# Mutating a nanobody against the MEMO1 family protein SPV1_08141

The target, the bacterial MEMO1 family protein SPV1_08141: MSVRPAAVAGLFYPADRAELCDMIARELAQVDVVSPCPRALVAPHAGYIYSGPTAAYAYALLSKSPVSRVVIAGPAHRVAFRGVAVASSSAFRTPLGDVPLAADGRELAERFDCVAIDDGAHAMEHSLEVQLPFLQTVLGSFELLPLCVGAVEASELADVLESLWGDAQMLFVISSDLSHYHPYAEARRMDLTTIDRILEGQSIDHEQACGATGINAMNILAKQHGLQAQLLDYRNSGDTAGDRDRVVGYASLAFG

The starting nanobody: QVQLVESGGGLVQAGGSLRLSCAASGRTSSIKLMGWFRQAPGKEREFVAAITWGGDNTYYADSVKGRFTISRDNAKNTVYLQMNSLKPEDTAVYYCAALTFVDNDFLGPEAYDYWGQGTQVTVSS

Folding the sequences together gives this model.
Amino acid sequence: MSVRPAAVAGLFYPADRAELCDMIARELAQVDVVSPCPRALVAPHAGYIYSGPTAAYAYALLSKSPVSRVVIAGPAHRVAFRGVAVASSSAFRTPLGDVPLAADGRELAERFDCVAIDDGAHAMEHSLEVQLPFLQTVLGSFELLPLCVGAVEASELADVLESLWGDAQMLFVISSDLSHYHPYAEARRMDLTTIDRILEGQSIDHEQACGATGINAMNILAKQHGLQAQLLDYRNSGDTAGDRDRVVGYASLAFG
Amino acid sequence: QVQLVESGGGLVQAGGSLRLSCAASGRTSSIKLMGWFRQAPGKEREFVAAITWGGDNTYYADSVKGRFTISRDNAKNTVYLQMNSLKPEDTAVYYCAALTFVDNDFLGPEAYDYWGQGTQVTVSS
Repeated sequence: MSVRPAAVAGLFYPADRAELCDMIARELAQVDVVSPCPRALVAPHAGYIYSGPTAAYAYALLSKSPVSRVVIAGPAHRVAFRGVAVASSSAFRTPLGDVPLAADGRELAERFDCVAIDDGAHAMEHSLEVQLPFLQTVLGSFELLPLCVGAVEASELADVLESLWGDAQMLFVISSDLSHYHPYAEARRMDLTTIDRILEGQSIDHEQACGATGINAMNILAKQHGLQAQLLDYRNSGDTAGDRDRVVGYASLAFG
Repeated sequence: QVQLVESGGGLVQAGGSLRLSCAASGRTSSIKLMGWFRQAPGKEREFVAAITWGGDNTYYADSVKGRFTISRDNAKNTVYLQMNSLKPEDTAVYYCAALTFVDNDFLGPEAYDYWGQGTQVTVSS
């Protein structure tokens, strides 16, 4: 079994270890929130200069947490397929080191018809990978269960996630950006509406968020287990390093 | 404020090779990724290959993997697409594109800020 090499180091985040560490530390240092460790997070997956400040609000909550296993559900951007892809790799590599994969992926593929082992779906997919340097920084050692989400119903994905709920040391991370490529004011109106729907437990669509399936699945779990969603930070790329003619929306949310 | 000029297209027999070039000028320091797309008549533009401007990461569409190679010459601000084992299905207008804002999906044409005018590649049987 081979290690999955980083696909987007040097593009979405610095390839140099020291530079990557410094960047994450600076972004985490800007966060001034204290909250109990969440059971689940929503975090954005754009380049760190754009969405890193928002992602930091989610990951800052994990300080001193007992979390040792993380399931990440992120939308497929590179390969079109039905279902949910898990990986057969032994680890996912970043500039900060290798993150070992949990054995649960093979069990999920045997147990759920919508789950299959598909390393090709993961090979170039950034949506899960960009979460890893933050997690490595705030948790140190943990096992990863990577779920690359293709065309699948939110209720089917929710069943998969529910099967993992009994592990108190498992953190659930839903990877998603919000709206894409609208002018600043329009994006803000759309994104705030999307956030309100998420906070109220309402379904959203893929035009509202690329990770809509994962977010909707997490809301199904939140209802089943009595969790409350909380907005931690909202901004868009025009608030960070991008221009304002064509922005991408970012939110961090916690479920707890 | 980035200009892209493609060259190297033409007519070639199936099994043959061509090398496309894309010269970048203007504010090239803002470029994060350079890519090649292609568009056959009646079809949408599709991703072919991309290379990071400052690094060695390369990305390829499945349909061209193993046959096409993307490379760069930073001294000349030029990106190349070496196309080997060409098939009639590779016939298209090939576009060079530059991405200056890394947000999400660099396989989609919507992510790219600057485009060249295109160069025709025709592969005859």

Residues are numbered sequentially along each chain, not by an antibody scheme. All structures and binding outcomes here were computed, and none was measured.

The site combined a target loop running from Ala6 to Phe12, the nearby Tyr50, and a histidine-rich pocket bordered by Arg78 and Tyr181. The nanobody's CDR1 and CDR2 lay along the loop, while CDR3 reached into the pocket. Each candidate was built on and compared with the reference, meaning the best design so far.

## 1. Y59M and V102K

The binder's Tyr59, in CDR2, hydrogen-bonded to the backbone of target Ala7 and rested against Met124. Its Val102, in CDR3, lay against target Leu11 and Phe12 and shared a backbone hydrogen bond with Gly47.

In silico, this candidate's affinity fell far below the reference's, and it could not be placed reliably on the target. Losing a hydroxyl and putting a charge against hydrophobic residues could each have been costly.

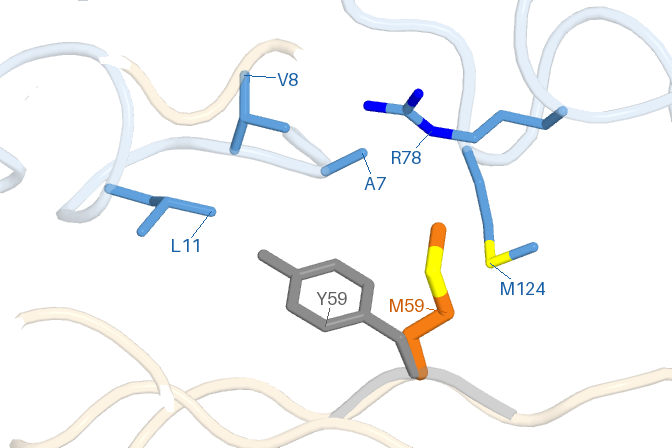
Y59M laid onto the reference's pose near target Ala7 and Met124, with the old side chain gray, the new one orange and target residues blue. Only one of the repeated predictions is pictured each time, with dashes for its possible hydrogen bonds; some don't hold up in repeat predictions, and the text doesn't count them.

## 2. Y59H, F101I and A111G

Besides Tyr59, this candidate changed two CDR3 residues: Phe101, which lay against target Tyr50 and Ser237, and Ala111, which grazed target Tyr181.

With these mutations, the binder was predicted to underperform the reference, and its position was uncertain. Histidine may have been too short to reach target Ala7, and isoleucine may have covered Tyr50 less well.

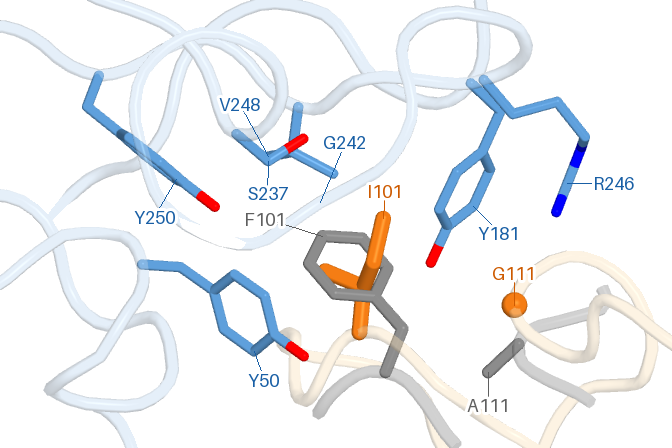
F101I and A111G, with target Tyr50, Tyr181 and Ser237.

## 3. Y59I

Here the binder's Tyr59, the partner of target Ala7 and Met124, was replaced on its own.

This candidate was expected to bind less avidly than the reference, and no dependable binding mode emerged. Isoleucine keeps hydrophobic bulk but has neither tyrosine's reach nor its hydroxyl, which suggested that the position needed more than a nonpolar side chain.

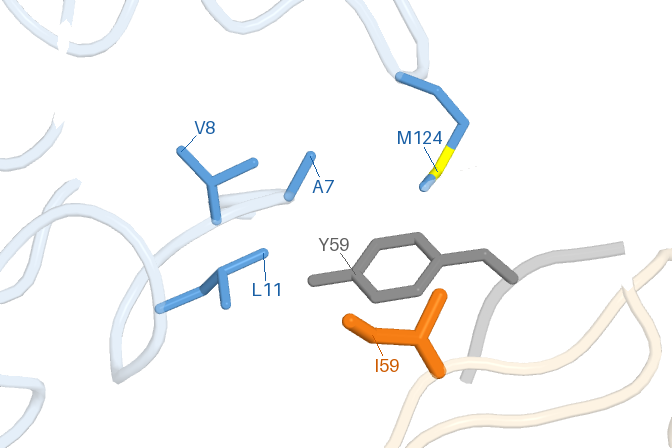
Y59I, with target Ala7, Val8, Leu11 and Met124.

## 4. T52S, N104P and D105N

Thr52 in CDR2 brushed target Leu11. In CDR3, Asn104 hydrogen-bonded to target His45, His77, His126 and His180, while Asp105 lay against target His77 and formed a salt bridge with Arg78.

Under these mutations, predicted affinity moved downward, and the complex was poorly defined. Proline cannot make asparagine's side-chain bonds, and a neutral residue 105 cannot form a salt bridge, but no single mutation could be blamed.

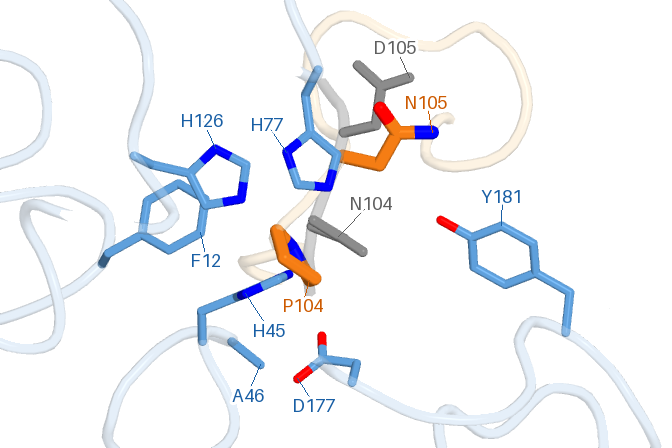
N104P and D105N, with target His45, His77 and His126.

## 5. A111S

The binder's Ala111 sat at the edge of the interface, just touching target Tyr181.

In silico, the A111S candidate's affinity was about on par with the reference's, and the mutation was not kept. Serine touched Tyr181 just as lightly, while the binder's Phe106 traded contact with target Phe12 for Met124. The added hydroxyl apparently found no useful partner.

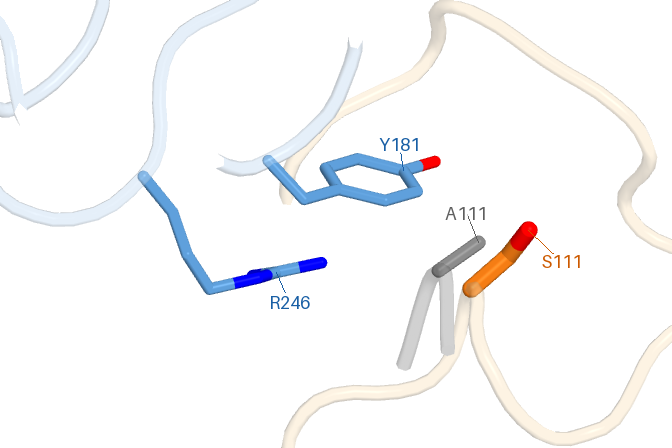
A111S, with target Tyr181 and Arg246.

## 6. L33F

Leu33, in CDR1, met target Leu11 in a contact between two aliphatic side chains.

With L33F in place, the modelled binder fell short of the reference and had no well-defined position. Phenylalanine is also hydrophobic, so the likelier problem was shape: a larger, rigid ring may not have fitted beside Leu11.

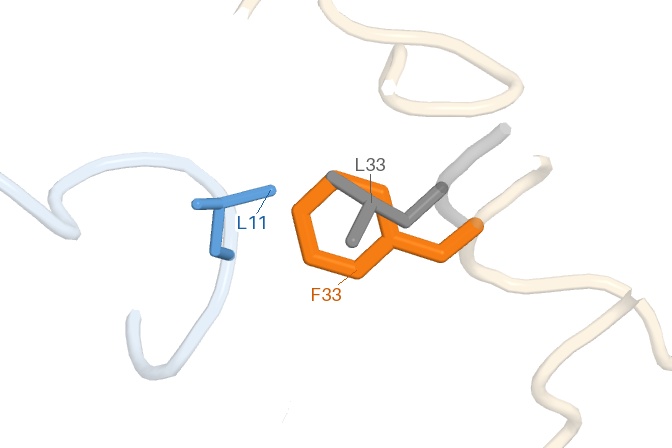
L33F, with target Leu11.

## 7. T52R, T100I and L107M

The binder's Thr52 and Thr100 made glancing contact with target Leu11 and Tyr50, respectively. Its Leu107, in CDR3, leaned on target Arg78.

This candidate was expected to bind less avidly than the reference, and its placement was unreliable. A long, charged arginine may have crowded the target loop around Leu11, though either other mutation could have contributed.

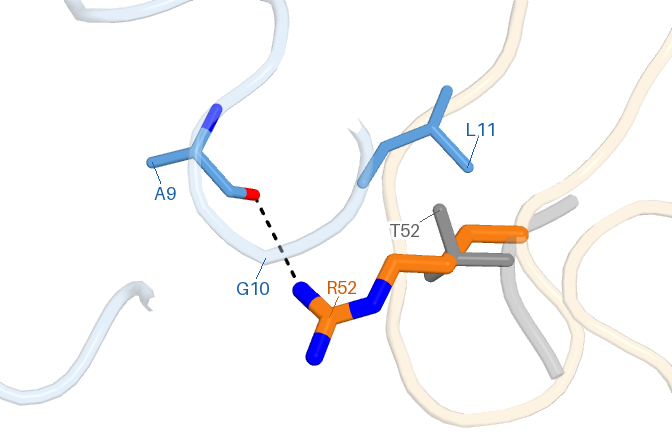
T52R, with target Ala9, Gly10 and Leu11.

## 8. F106I, L107M and A111N

In CDR3, Phe106 spanned target Leu11, Phe12 and Arg78. Leu107 also met that arginine, and Ala111 skimmed target Tyr181.

Under these mutations, computed affinity dropped, and the binding mode was unresolved. One possible cause was the loss of the ring at 106, whose broad face could cover both the hydrophobic loop and the arginine.

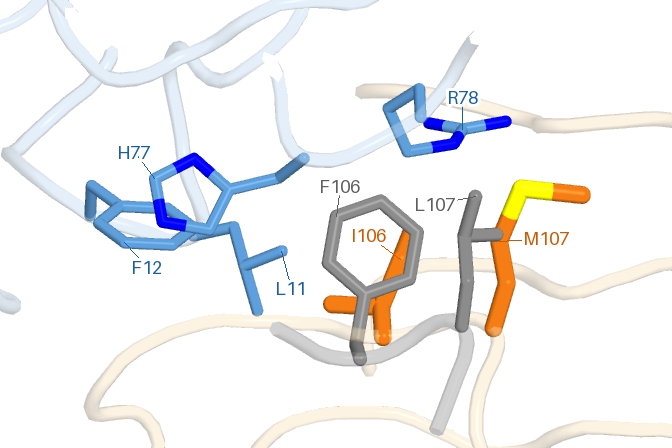
F106I and L107M, with target Leu11, Phe12, His77 and Arg78.

## 9. Y59R, F101Y and L107R

These mutations replaced the binder's Tyr59, beside target Ala7 and Met124; Phe101, beside target Tyr50 and Ser237; and Leu107, beside target Arg78.

In silico, affinity declined sharply relative to the reference, with no trustworthy model of the complex. Arginine at 107 may have repelled target Arg78, compounding the loss of Tyr59. The effect of the extra hydroxyl at 101 could not be separated out.

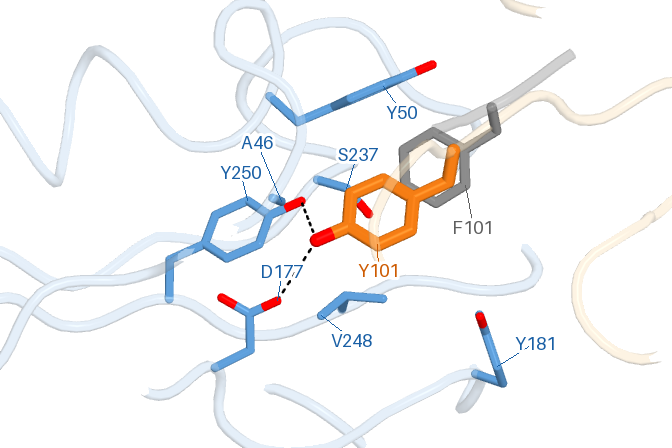
F101Y, with target Tyr50, Asp177, Ser237 and Val248.

## 10. N57E, D103E and D113Y

Asn57 in CDR2 hydrogen-bonded to the backbone of target Ala9. In CDR3, Asp103 hydrogen-bonded to target Tyr181 and lay against it and Val248, whereas Asp113 had no consistent target contact.

With these mutations, the binder was predicted to trail the reference, and it did not settle clearly on the site. Glutamate is longer than either residue it replaced and, unlike asparagine, cannot normally donate a hydrogen bond, so it may have fitted poorly.

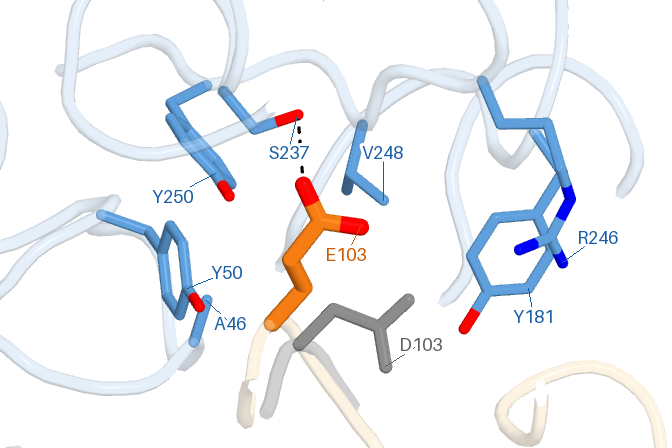
D103E, with target Tyr181, Arg246 and Val248.

## 11. N104F, L107Y and D113A

The binder's Asn104 sat among the target's histidines, Leu107 rested on target Arg78, and Asp113 made no lasting contact.

This candidate was expected to bind less avidly than the reference, and its orientation remained in doubt. Adding large rings in the polar pocket and at its rim may have overfilled the space.

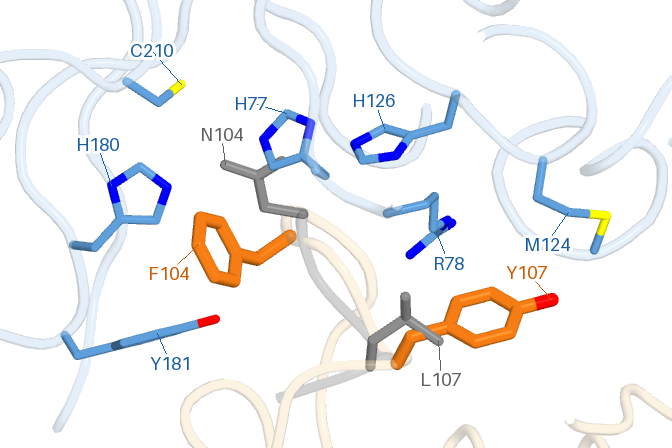
N104F and L107Y, with target His77, Arg78, His126 and His180.

## 12. L33T, Y59F and F101H

The binder's Leu33 contacted target Leu11, Tyr59 engaged target Ala7 and Met124, and Phe101 met target Tyr50 and Ser237.

Under these mutations, predicted affinity decreased, and no convincing complex formed in the model. Phenylalanine at 59 kept the ring but lacked the hydroxyl, while two hydrophobic contact residues became more polar. Any of these changes could have mattered.

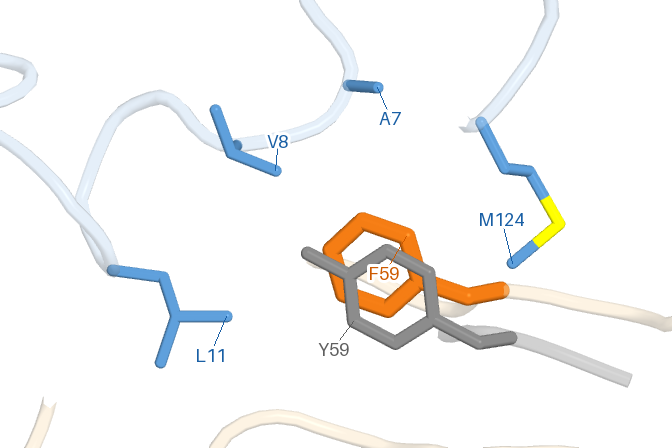
Y59F, with target Ala7, Val8, Leu11 and Met124.

## 13. T52V, N104P and F106Y

The binder's Thr52 grazed target Leu11, Asn104 bonded to the pocket histidines, and Phe106 covered target Leu11, Phe12 and Arg78.

In silico, affinity improved greatly, and this candidate became the reference. Val52 nestled against target Gly10. Pro104 rested on target His126 and made a backbone hydrogen bond to Arg78, while Tyr106 retained target Leu11 and Phe12. Elsewhere, the binder's Phe101, Val102 and Asp103 lost their links to target Ser237, Gly47 and Val248, respectively.

The Asn104 network was evidently dispensable. Proline may have stiffened CDR3 in a favorable shape, and valine may have suited the nonpolar target loop. Yet N104P had also appeared in the weaker-ranked candidate 4, so its neighbors probably mattered, and no one mutation earned the credit.

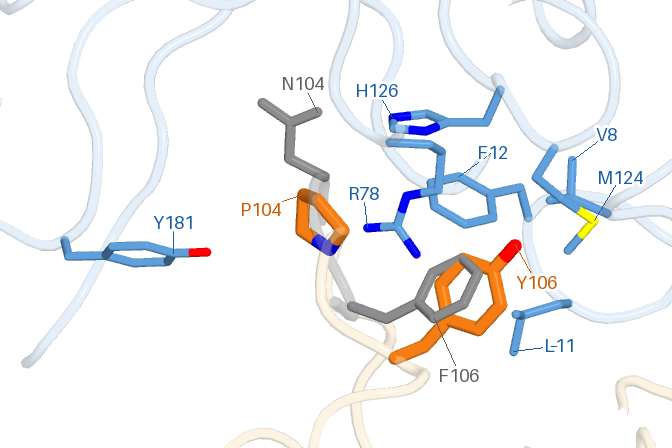
N104P and F106Y, with target Leu11, Phe12, Arg78 and His126.

## 14. G55Y and Y59W

In CDR2 of the new reference, Gly55 lightly touched target Ala15, and Tyr59 still engaged target Ala7 and Met124.

With these mutations, the binder was predicted to fall far behind the reference, and its location was unclear. Tryptophan is bulkier than tyrosine and lacks its hydroxyl, and replacing glycine may have strained the CDR2 turn.

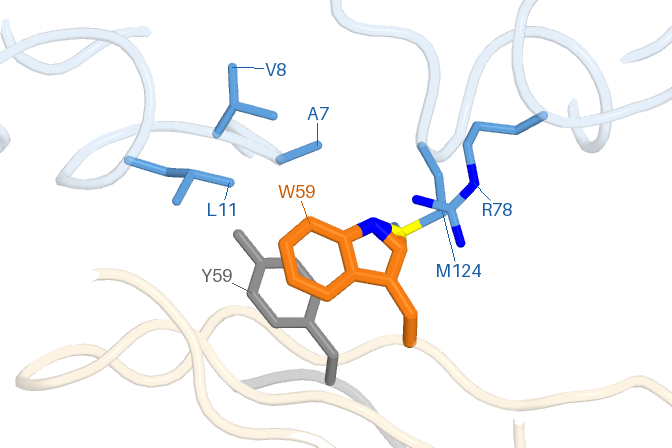
Y59W, with target Ala7, Leu11 and Met124.

## 15. D103N

The binder's Asp103 hydrogen-bonded to target Tyr181. Asparagine offered nearly the same shape without the charge.

The D103N candidate was expected to bind more avidly than the reference, and replaced it. Asn103 lost the hydrogen bond and only brushed target Phe12 and Tyr181, but the binder's Val102 gained contact with target Tyr50, and Pro104 with target His77. Removing a charge from aromatic surroundings may have let CDR3 settle better.

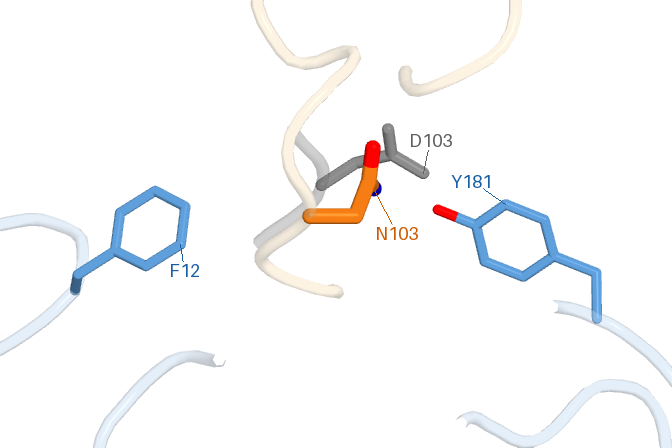
D103N, with target Phe12 and Tyr181.

## 16. K32R and G54K

Lys32 in CDR1 made faint contact with target Leu11 and Ile49, as did Gly54 in CDR2 with target Ala15.

Under these mutations, computed affinity moved upward, and both were carried into the next reference. Each new residue kept those light contacts and also grazed target Gly10. Such small differences did not explain the gain.

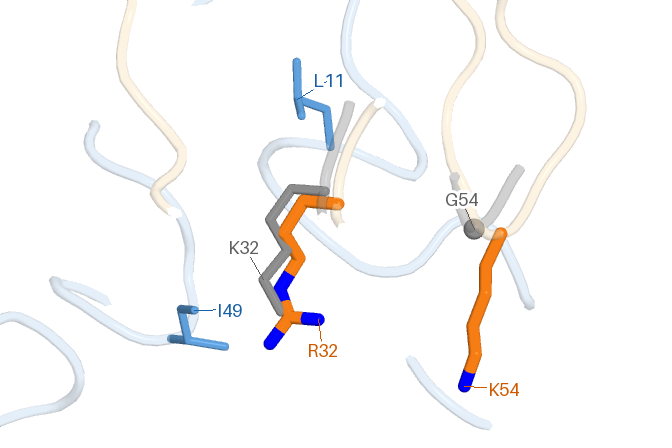
K32R and G54K, with target Leu11 and Ile49.

## 17. R32Y and D105K

The binder's Arg32 skimmed target Gly10, Leu11 and Ile49. Its Asp105, once paired with target Arg78, now just touched target Tyr181.

In silico, affinity declined steeply relative to the reference, and the binding mode became uncertain. The light original contacts offered little explanation, although a ring at 32 might have crowded the target loop, or lysine at 105 might have been repelled by Arg78.

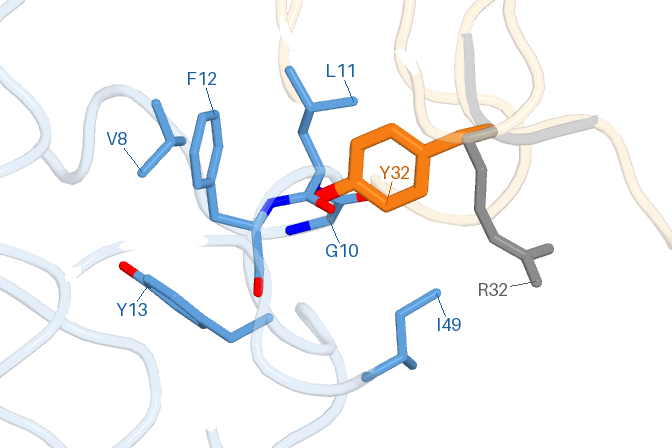
R32Y laid onto the reference's pose, with target Gly10, Leu11 and Ile49.

## The resulting design

The best design was candidate 16: QVQLVESGGGLVQAGGSLRLSCAASGRTSSIRLMGWFRQAPGKEREFVAAIVWKGDNTYYADSVKGRFTISRDNAKNTVYLQMNSLKPEDTAVYYCAALTFVNPDYLGPEAYDYWGQGTQVTVSS

It carried K32R, T52V, G54K, D103N, N104P and F106Y. It was predicted to bind far better than the starting nanobody, and its interface was modelled with confidence.

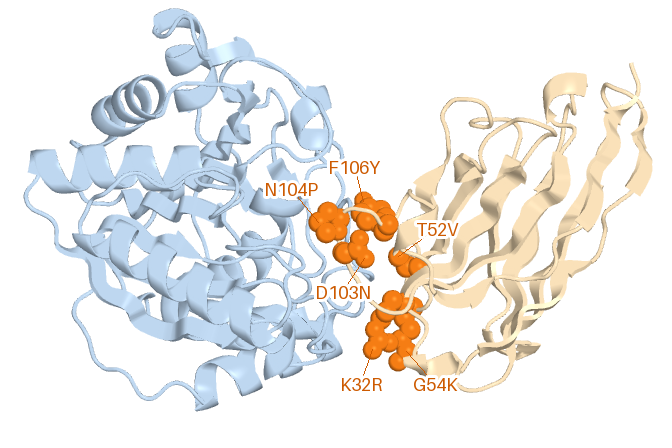
The whole final complex, with the target pale blue, the binder pale orange and the side chains that differ from the start as orange spheres.

## What this target wants from a binder

The predictions favored hydrophobic coverage of target Gly10, Leu11, Phe12 and Tyr50. The binder supplied it with modest aliphatic residues at Leu33, Val52 and Val102 and with rings at Phe101 and Tyr106, the latter also meeting target Arg78 in the final model.

They also favored hydrogen bonds to the target backbone at Ala7 and Ala9, made by the binder's Asn57 and Tyr59. Every candidate that replaced Tyr59 ranked lower, although only Y59I was tested alone.

Near the pocket, the models preferred neutral asparagine to aspartate at binder position 103. Pro104, against target His126 and bonded through its backbone to Arg78, did well when introduced with Val52 and Tyr106. Long basic residues at binder positions 32 and 54 were favored as a pair, for unclear reasons.

The clearest things to avoid were losing Tyr59 and placing phenylalanine at 33. Less certainly, since they came only with other mutations, the predictions argued against positive charges at binder positions 52, 102, 105 and 107, and against bulky rings at 32, 55 and 104.